The starting design was a 69-residue minibinder with two helices, lying against the response regulator protein VraR from Planctomycetota.

Target sequence: MSISIVVADDHEVVRSGLASLLKGTAISIVDEASNGEEAVEKAIAHHPDVVLMDIRMPNTDGLGALEKIKKESPNTRVIMLSTYDNPTYVARGVALGAYDYVLKGSSRETIVTAIENAAADQPIAEDSLMNRVRGAMAKRQEAKHSDIPLTNREMQVLRHLALGLSNREIGRSLNISIETVKEHVQNILRKIDVTDRTQAAVWAVRRGLV

Starting binder sequence: SIERLRRIERSMEEIDAEINRLSDLIENIPEEEVELLEEWRRRFLYLLEVIDILYVMFEETKEEIRRAQ

In silico complex, binder last:
Amino acid sequence: MSISIVVADDHEVVRSGLASLLKGTAISIVDEASNGEEAVEKAIAHHPDVVLMDIRMPNTDGLGALEKIKKESPNTRVIMLSTYDNPTYVARGVALGAYDYVLKGSSRETIVTAIENAAADQPIAEDSLMNRVRGAMAKRQEAKHSDIPLTNREMQVLRHLALGLSNREIGRSLNISIETVKEHVQNILRKIDVTDRTQAAVWAVRRGLV
Amino acid sequence: SIERLRRIERSMEEIDAEINRLSDLIENIPEEEVELLEEWRRRFLYLLEVIDILYVMFEETKEEIRRAQ
């Protein structure tokens, strides 16, 4: 079975190198893109099995293109390509639903296997950067919060905080004044020992409260 | 490696700063700007997911360093 792919990278040398690397495989490059907008257009035009997507391209970055491709061609799986392991890019790729994250300097076997696994909806390699992150997230269990000194109302405020609601919205939802919401927020910060509203929201997400 | 830990830490600081800026924007937006508020809330929630994943990566990297000694 032939696997159809689009290769998106703003460097012609990279696109040519990938084409050469894939010779003799069941993988067929059906089109190429030199930027994120082109990548989305070509993915819509071809509905390929896989898009190999460079992260850093002019105009629309590869992660922005990933998001659009998943919406417009949902059966297309996107593999992010990068020169090196960038923690923010890996985290964003996981958050946006990239299938895999592969280094451009990886062996031919690594790149071919990644494409084949993505096309067949098979598990990605165990030593993949993305697999290790997903594995750790899946195995993480939040312990019960039996020793956290938050009142019921403070817990309600914290949950609303973590959902991105403004103090005005929280006050309306809980039928309390904005000033009372602010007071609860300050008490929450002190009690869970964080410095600002953002840290409180992160703390709540990590504990599964939302 | 220690250098990877530092890179993750810098990433977390940058994302934290952006979440703080969005939180301030959401707090101060006029009520009638419903579409913009929804856009900023989506980005806020997205960045919360990103920083949570960075925390997981940080802990995994710490464990790698402990086991390698």
């Amino acid at each position: 079975m032939s696997i159809s792919i689009v290769v998106a990278d703003d460097h012609e040398v990279v696109r040519s190198g990938l084409a050469s690397l894939l010779k003799g495989t069941a993988i067929s490059i059906v089109d190429e893109a030199s930027n994120g907008e082109e990548a989305v257009e070509k993915a819509i035009a071809h509905h390929p099995d896989v898009v190999l997507m460079d992260i850093r391209m002019p105009n629309t970055d590869g992660l922005g293109a990933l998001e659009k491709i998943k919406k417009e061609s949902p059966n297309t799986r996107v593999i992010m390509l990068s020169t090196y392991d960038n923690p923010t890019y890996v985290a964003r790729g996981v958050a946006l639903g990239a299938y895999d994250y592969v280094l451009k300097g990886s062996s031919r076997e690594t790149i071919v296997t990644a494409i084949e696994n993505a096309a067949a909806d098979q598990p990605i390699a165990e030593d993949s950067l993305m697999n290790r992150v997903r594995g750790a997230m899946a195995k993480r269990q939040e312990a019960k919060h039996s020793d956290i000194p938050l009142t019921n109302r403070e817990m309600q405020v914290l949950r609303h905080l973590a959902l991105g609601l403004s103090n005005r919205e929280i006050g309306r939802s809980l039928n309390i004044s904005i000033e009372t919401v602010k007071e609860h927020v300050q008490n929450i910060l002190r009690k869970i020992d964080v410095t600002d509203r953002t840290q409180a929201a992160v703390w709540a997400v990590r504990r599964g409260l939302v | 490696s220690i250098e990877r830990l530092r890179r993750i830490e810098r990433s977390m600081e940058e994302i934290d700063a952006e979440i703080n800026r969005l939180s301030d924007l959401i707090e101060n937006i006029p009520e009638e700007e419903v579409e913009l508020l929804e856009e900023w809330r989506r980005r806020f929630l997205y960045l919360l997911e990103v920083i949570d994943i960075l925390y997981v990566m940080f802990e995994e990297t710490k464990e790698e360093i402990r086991r390698a000694q």

Every structure and effect on binding described here was predicted by computation, not measured.

The binder's second helix made most of the contacts. Its I53, L54 and M57 covered a nonpolar patch around target P87, A91 and V94, while its L48, I51 and Y55 gathered around target V202. The first helix ran past target P87 and T198, and the connecting loop formed salt bridges with target R168 and R172. Each step was compared with the working design, meaning the best variant up to that point.

## Step 1: L37F

L37F, in the second helix, was predicted to leave the stability of the complex about the same. Leucine had only grazed target E169, and phenylalanine found no lasting partner, so the larger side chain apparently had little to bury. L37 stayed.

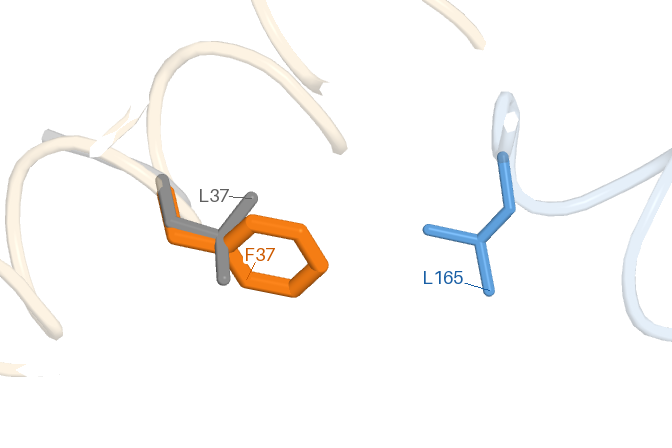
L37F near target L165, with the old binder overlaid on the new pose, the old side chain gray, the new one orange and the target blue. The close-ups each come from a single predicted structure, whose polar contacts are dashed; the text goes by what most predictions agree on, which may be fewer bonds.

## Step 2: N20S

N20S, in the first helix, was predicted to stabilize the complex. Asparagine had hydrogen-bonded to target D196 and T198, whereas serine concentrated on T198, with a backbone hydrogen bond as well. The shorter side chain may have let the helix settle more comfortably there. S20 entered the working design.

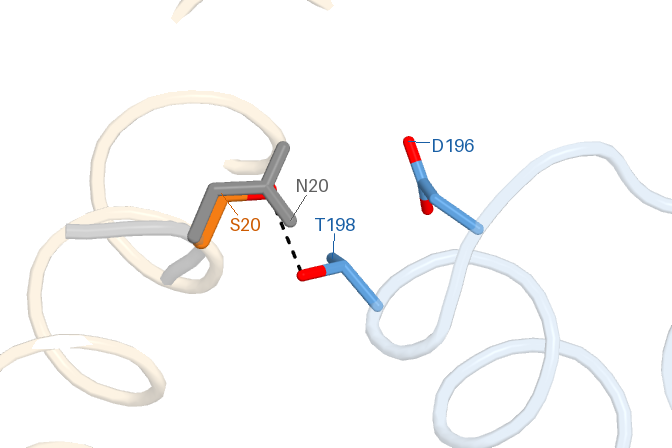
N20S with target D196 and T198.

## Step 3: L48P

L48P was predicted to destabilize the complex severely and was discarded. From the middle of the second helix, leucine had reached target A162, A201, V202 and V205; proline touched only the two valines. Proline also lacks the amide hydrogen that a helix uses for bonding, so both packing and backbone geometry probably suffered.

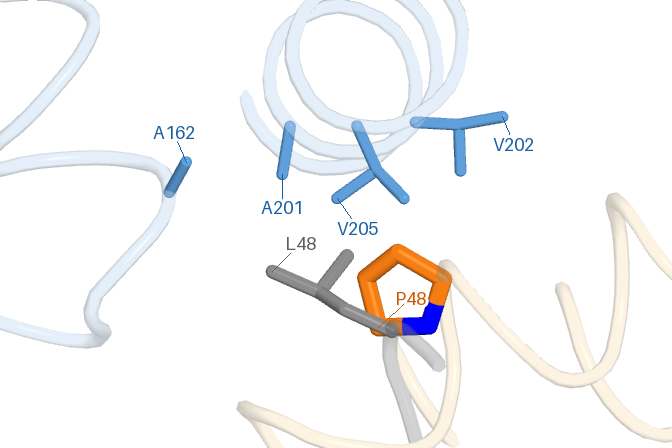
L48P among target A162, A201, V202 and V205.

## Step 4: D16F

The prediction for D16F was a more stable complex. This first-helix aspartate had scarcely met target T198 and Q199, while phenylalanine packed against both. The ring probably buried more surface, and removing a negative charge near target D196 may also have helped. F16 was carried forward with S20.

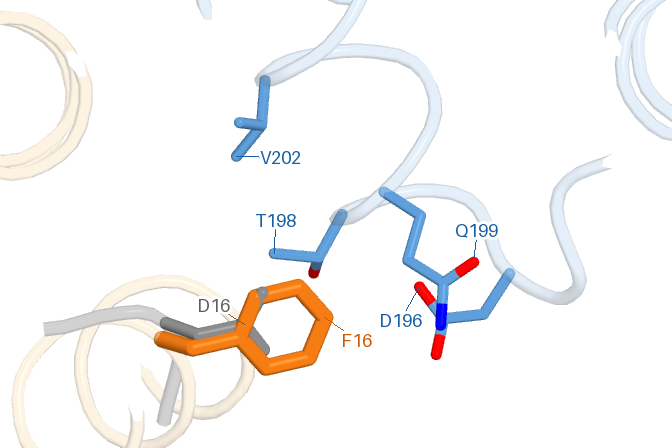
D16F beside target D196, T198, Q199 and V202.

## Step 5: F16D and Y46F

Together, F16D and Y46F were predicted to destabilize the complex, and neither was kept. Restoring aspartate gave up the packing on target T198 and Q199. In the second helix, F46 still lay against target R92, A95 and L96 but lost tyrosine's hydrogen bond to R92. Undoing step 4 could by itself account for the decline.

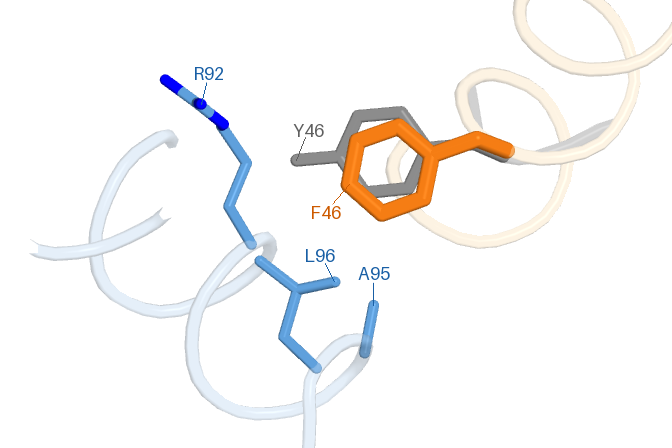
Y46F with target R92, A95 and L96.

## Step 6: D52P

A large destabilization was predicted for D52P. Aspartate had formed a salt bridge with target R140 and rested against V205 and R206; proline retained only the V205 contact. The lost charge pair and a disturbed second helix were both plausible causes, which this substitution could not separate. D52 remained.

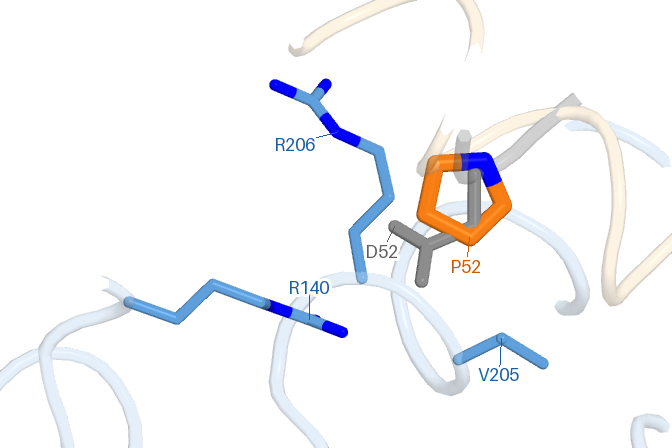
D52P near target R140, V205 and R206.

## Step 7: L48K and V56I

The pair L48K and V56I was predicted to destabilize the complex greatly and was dropped. Lysine hydrogen-bonded to the backbone of target A162 and touched V205, but abandoned leucine's contacts with A201 and V202. Further along the helix, I56 met target A136 and M137 just as valine had. Placing a charge in a nonpolar pocket seemed the likelier cost, though neither substitution was tested alone.

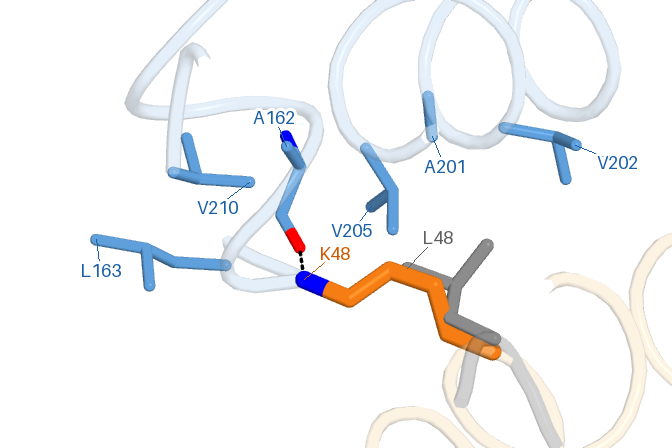
L48K amid target A162, L163, A201, V202, V205 and V210.

## Step 8: L48W and Y55D

Combining L48W with Y55D was predicted to make the complex far less stable. Tryptophan traded target A162 for T198, while binder F16, I19 and I51 lost packing on target Q199, T198 and V202, respectively, suggesting that the bulky ring crowded its neighbors. Two turns along, D55 gave up tyrosine's contact with target V202 but formed salt bridges with R140 and R206. Both substitutions were set aside.

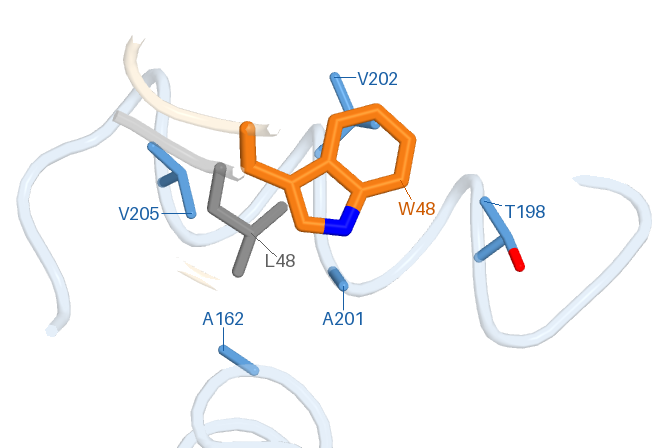
L48W with target A162, T198, A201, V202 and V205.

## Step 9: E49K

E49K was predicted to destabilize the complex, so E49 stayed. Both side chains reached from the second helix to target A95, and the contacts did not explain the result. One possibility was that a positive charge suited this arginine-rich target surface poorly.

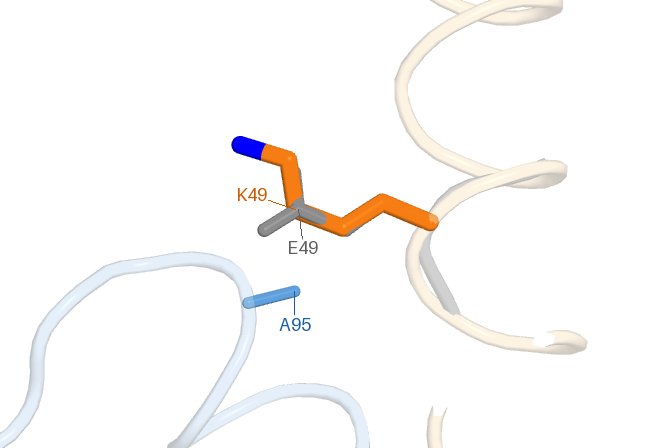
E49K beside target A95.

## Step 10: W40Y and Y46F

With W40Y and Y46F, predicted stability hardly moved. Neither aromatic residue at binder position 40 held a steady contact with the target. F46 again kept its packing and lost the hydrogen bond to target R92, suggesting that this bond mattered little and that F16D drove the decline in step 5. The working design was unchanged.

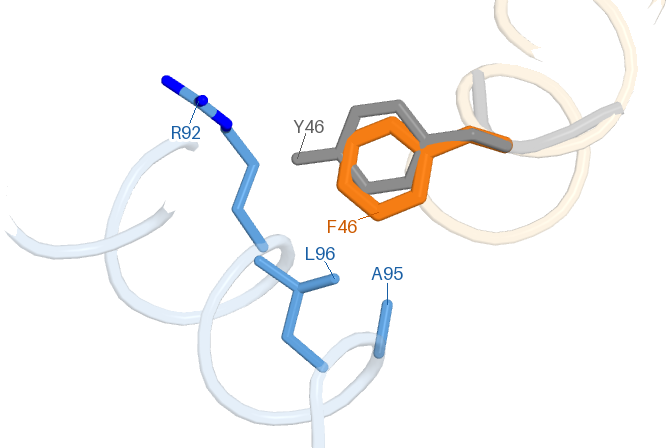
Y46F against target R92, A95 and L96.

## Step 11: R4W and I51H

Introduced together, R4W and I51H were predicted to stabilize the complex. Near the start of the first helix, tryptophan replaced arginine's salt bridge to target D85 with packing across D85, N86, P87 and L129. In the second helix, histidine lay against target V202, as isoleucine had. This step alone could not assign the credit, and both joined the working design.

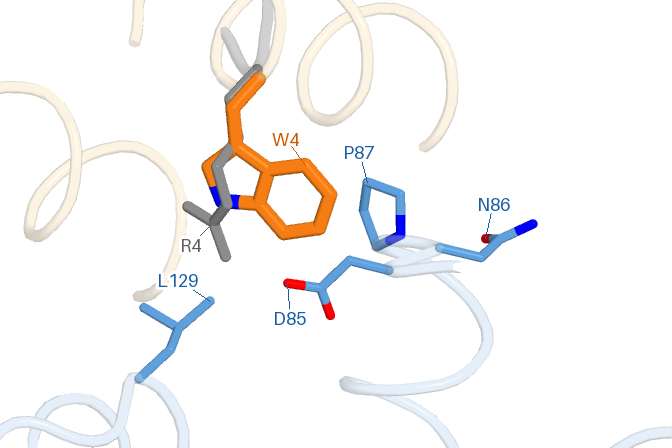
R4W with target D85, N86, P87 and L129.

## Step 12: E49I

E49I was predicted neither to stabilize nor to destabilize the complex appreciably, and was not adopted. Isoleucine kept glutamate's contact with target A95. The negative charge thus appeared dispensable, which suggested that the trouble in step 9 came from adding lysine.

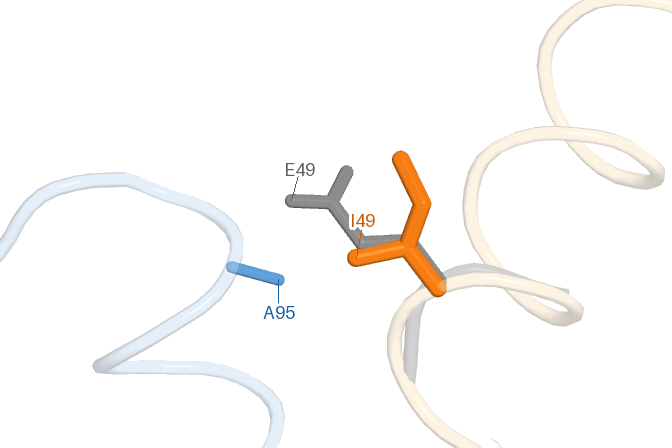
E49I next to target A95.

## Step 13: Y55D

On its own, Y55D left the modelled complex about as stable as before. Tyrosine's packing on target R206 gave way to salt bridges with R140 and R206, apparently an even trade. This pointed to L48W as the main liability in step 8, although the working design had changed since then. Y55 was retained.

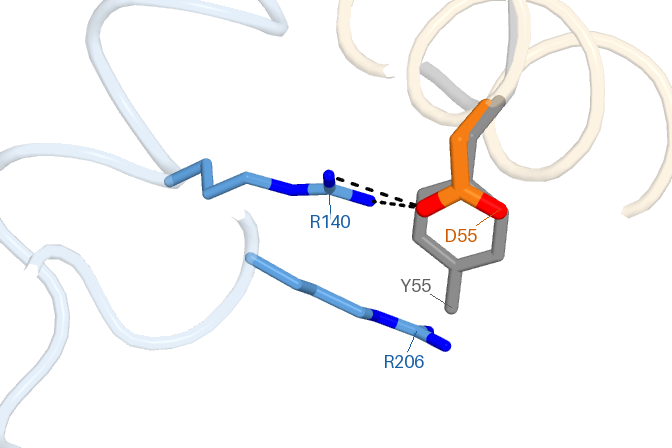
Y55D with target R140 and R206.

## Step 14: I53W

Little change in stability was predicted for I53W. Tryptophan preserved isoleucine's contacts with target A91, V94, A95 and M137 and added V133 and R134. However, binder V56 lost target V133 and binder M57 lost target A91, so the ring may simply have taken over surface that its neighbors had covered. I53 stayed.

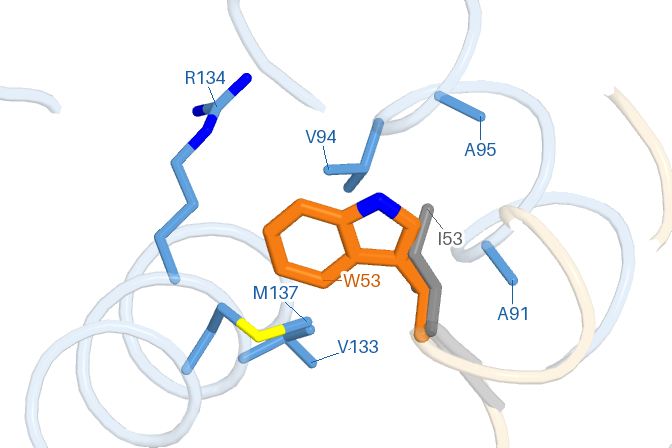
I53W among target A91, V94, A95, V133, R134 and M137.

## Step 15: W4R

The reversion W4R was predicted to be roughly neutral for the complex. Arginine recovered its salt bridge to target D85 and surrendered tryptophan's broader packing. Because H51 was still present, I51H became the likelier source of the gain in step 11, though its contact with target V202 did not reveal why. The working design kept W4.

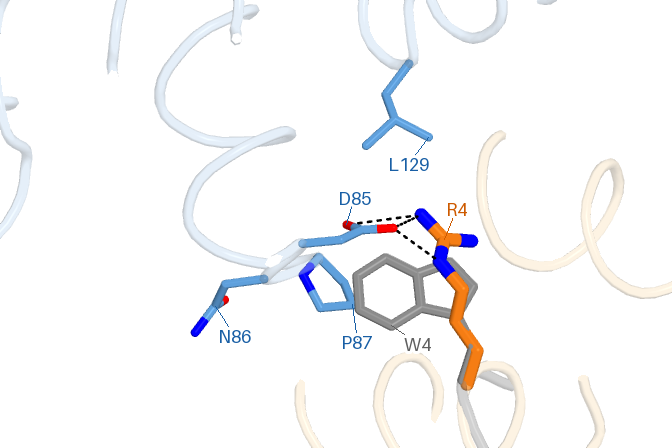
W4R beside target D85, N86, P87 and L129.

## Step 16: L48F and M57R

L48F with M57R was predicted to destabilize the complex sharply, and neither was kept. Phenylalanine touched target A201, V202 and V205, as leucine had. Arginine lost methionine's packing on target V90 and A91 and brought a positive charge close to target R132. That made M57R the more obvious suspect, but a poor fit of F48 could not be excluded.

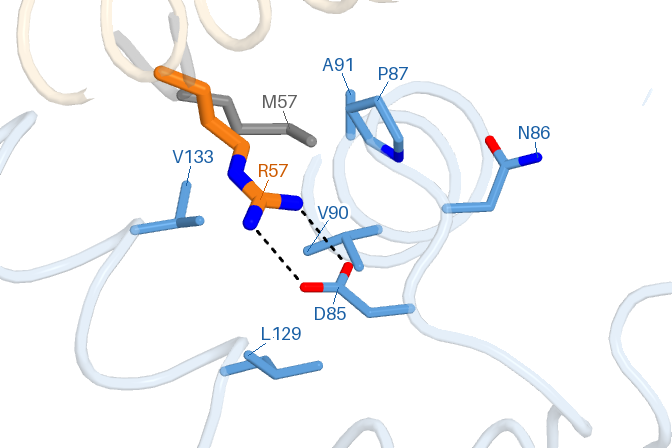
M57R near target P87, V90, A91 and V133.

## The final design and the target's preferences

The best design overall was that of step 11, carrying R4W, D16F, N20S and I51H. It was predicted to form a far more stable complex than the start, with a confidently modelled interface.

Final binder sequence: SIEWLRRIERSMEEIFAEISRLSDLIENIPEEEVELLEEWRRRFLYLLEVHDILYVMFEETKEEIRRAQ

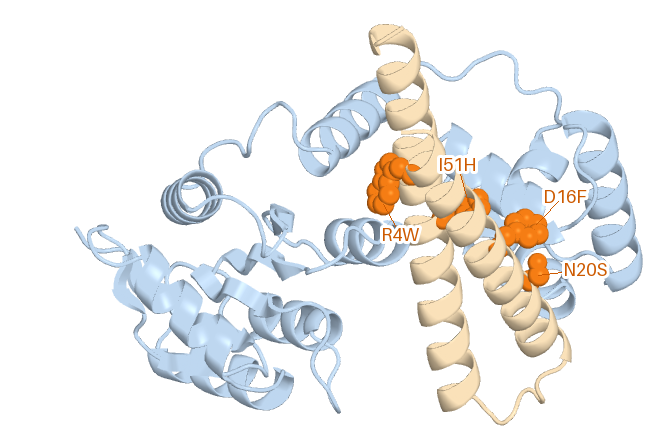
The whole final complex, with the target pale blue, the binder pale orange and side chains that differ from the start as orange spheres.

The predictions favored an unbroken second helix with a nonpolar face: leucine at binder position 48 against target A201, V202 and V205, and hydrophobic residues at 53 and 57 over the patch around target A91. On the first helix, they favored phenylalanine at 16 and a small, hydrogen-bonding serine at 20, both facing target T198. Histidine at binder position 51 probably helped, while positions 4, 37, 40, 46, 53 and 55 tolerated the alternatives tried.

They disfavored proline at binder positions 48 and 52, aspartate at 16 and lysine at 49. Charged or aromatic residues at 48 and arginine at 57 also looked best avoided, although that evidence came only from paired substitutions.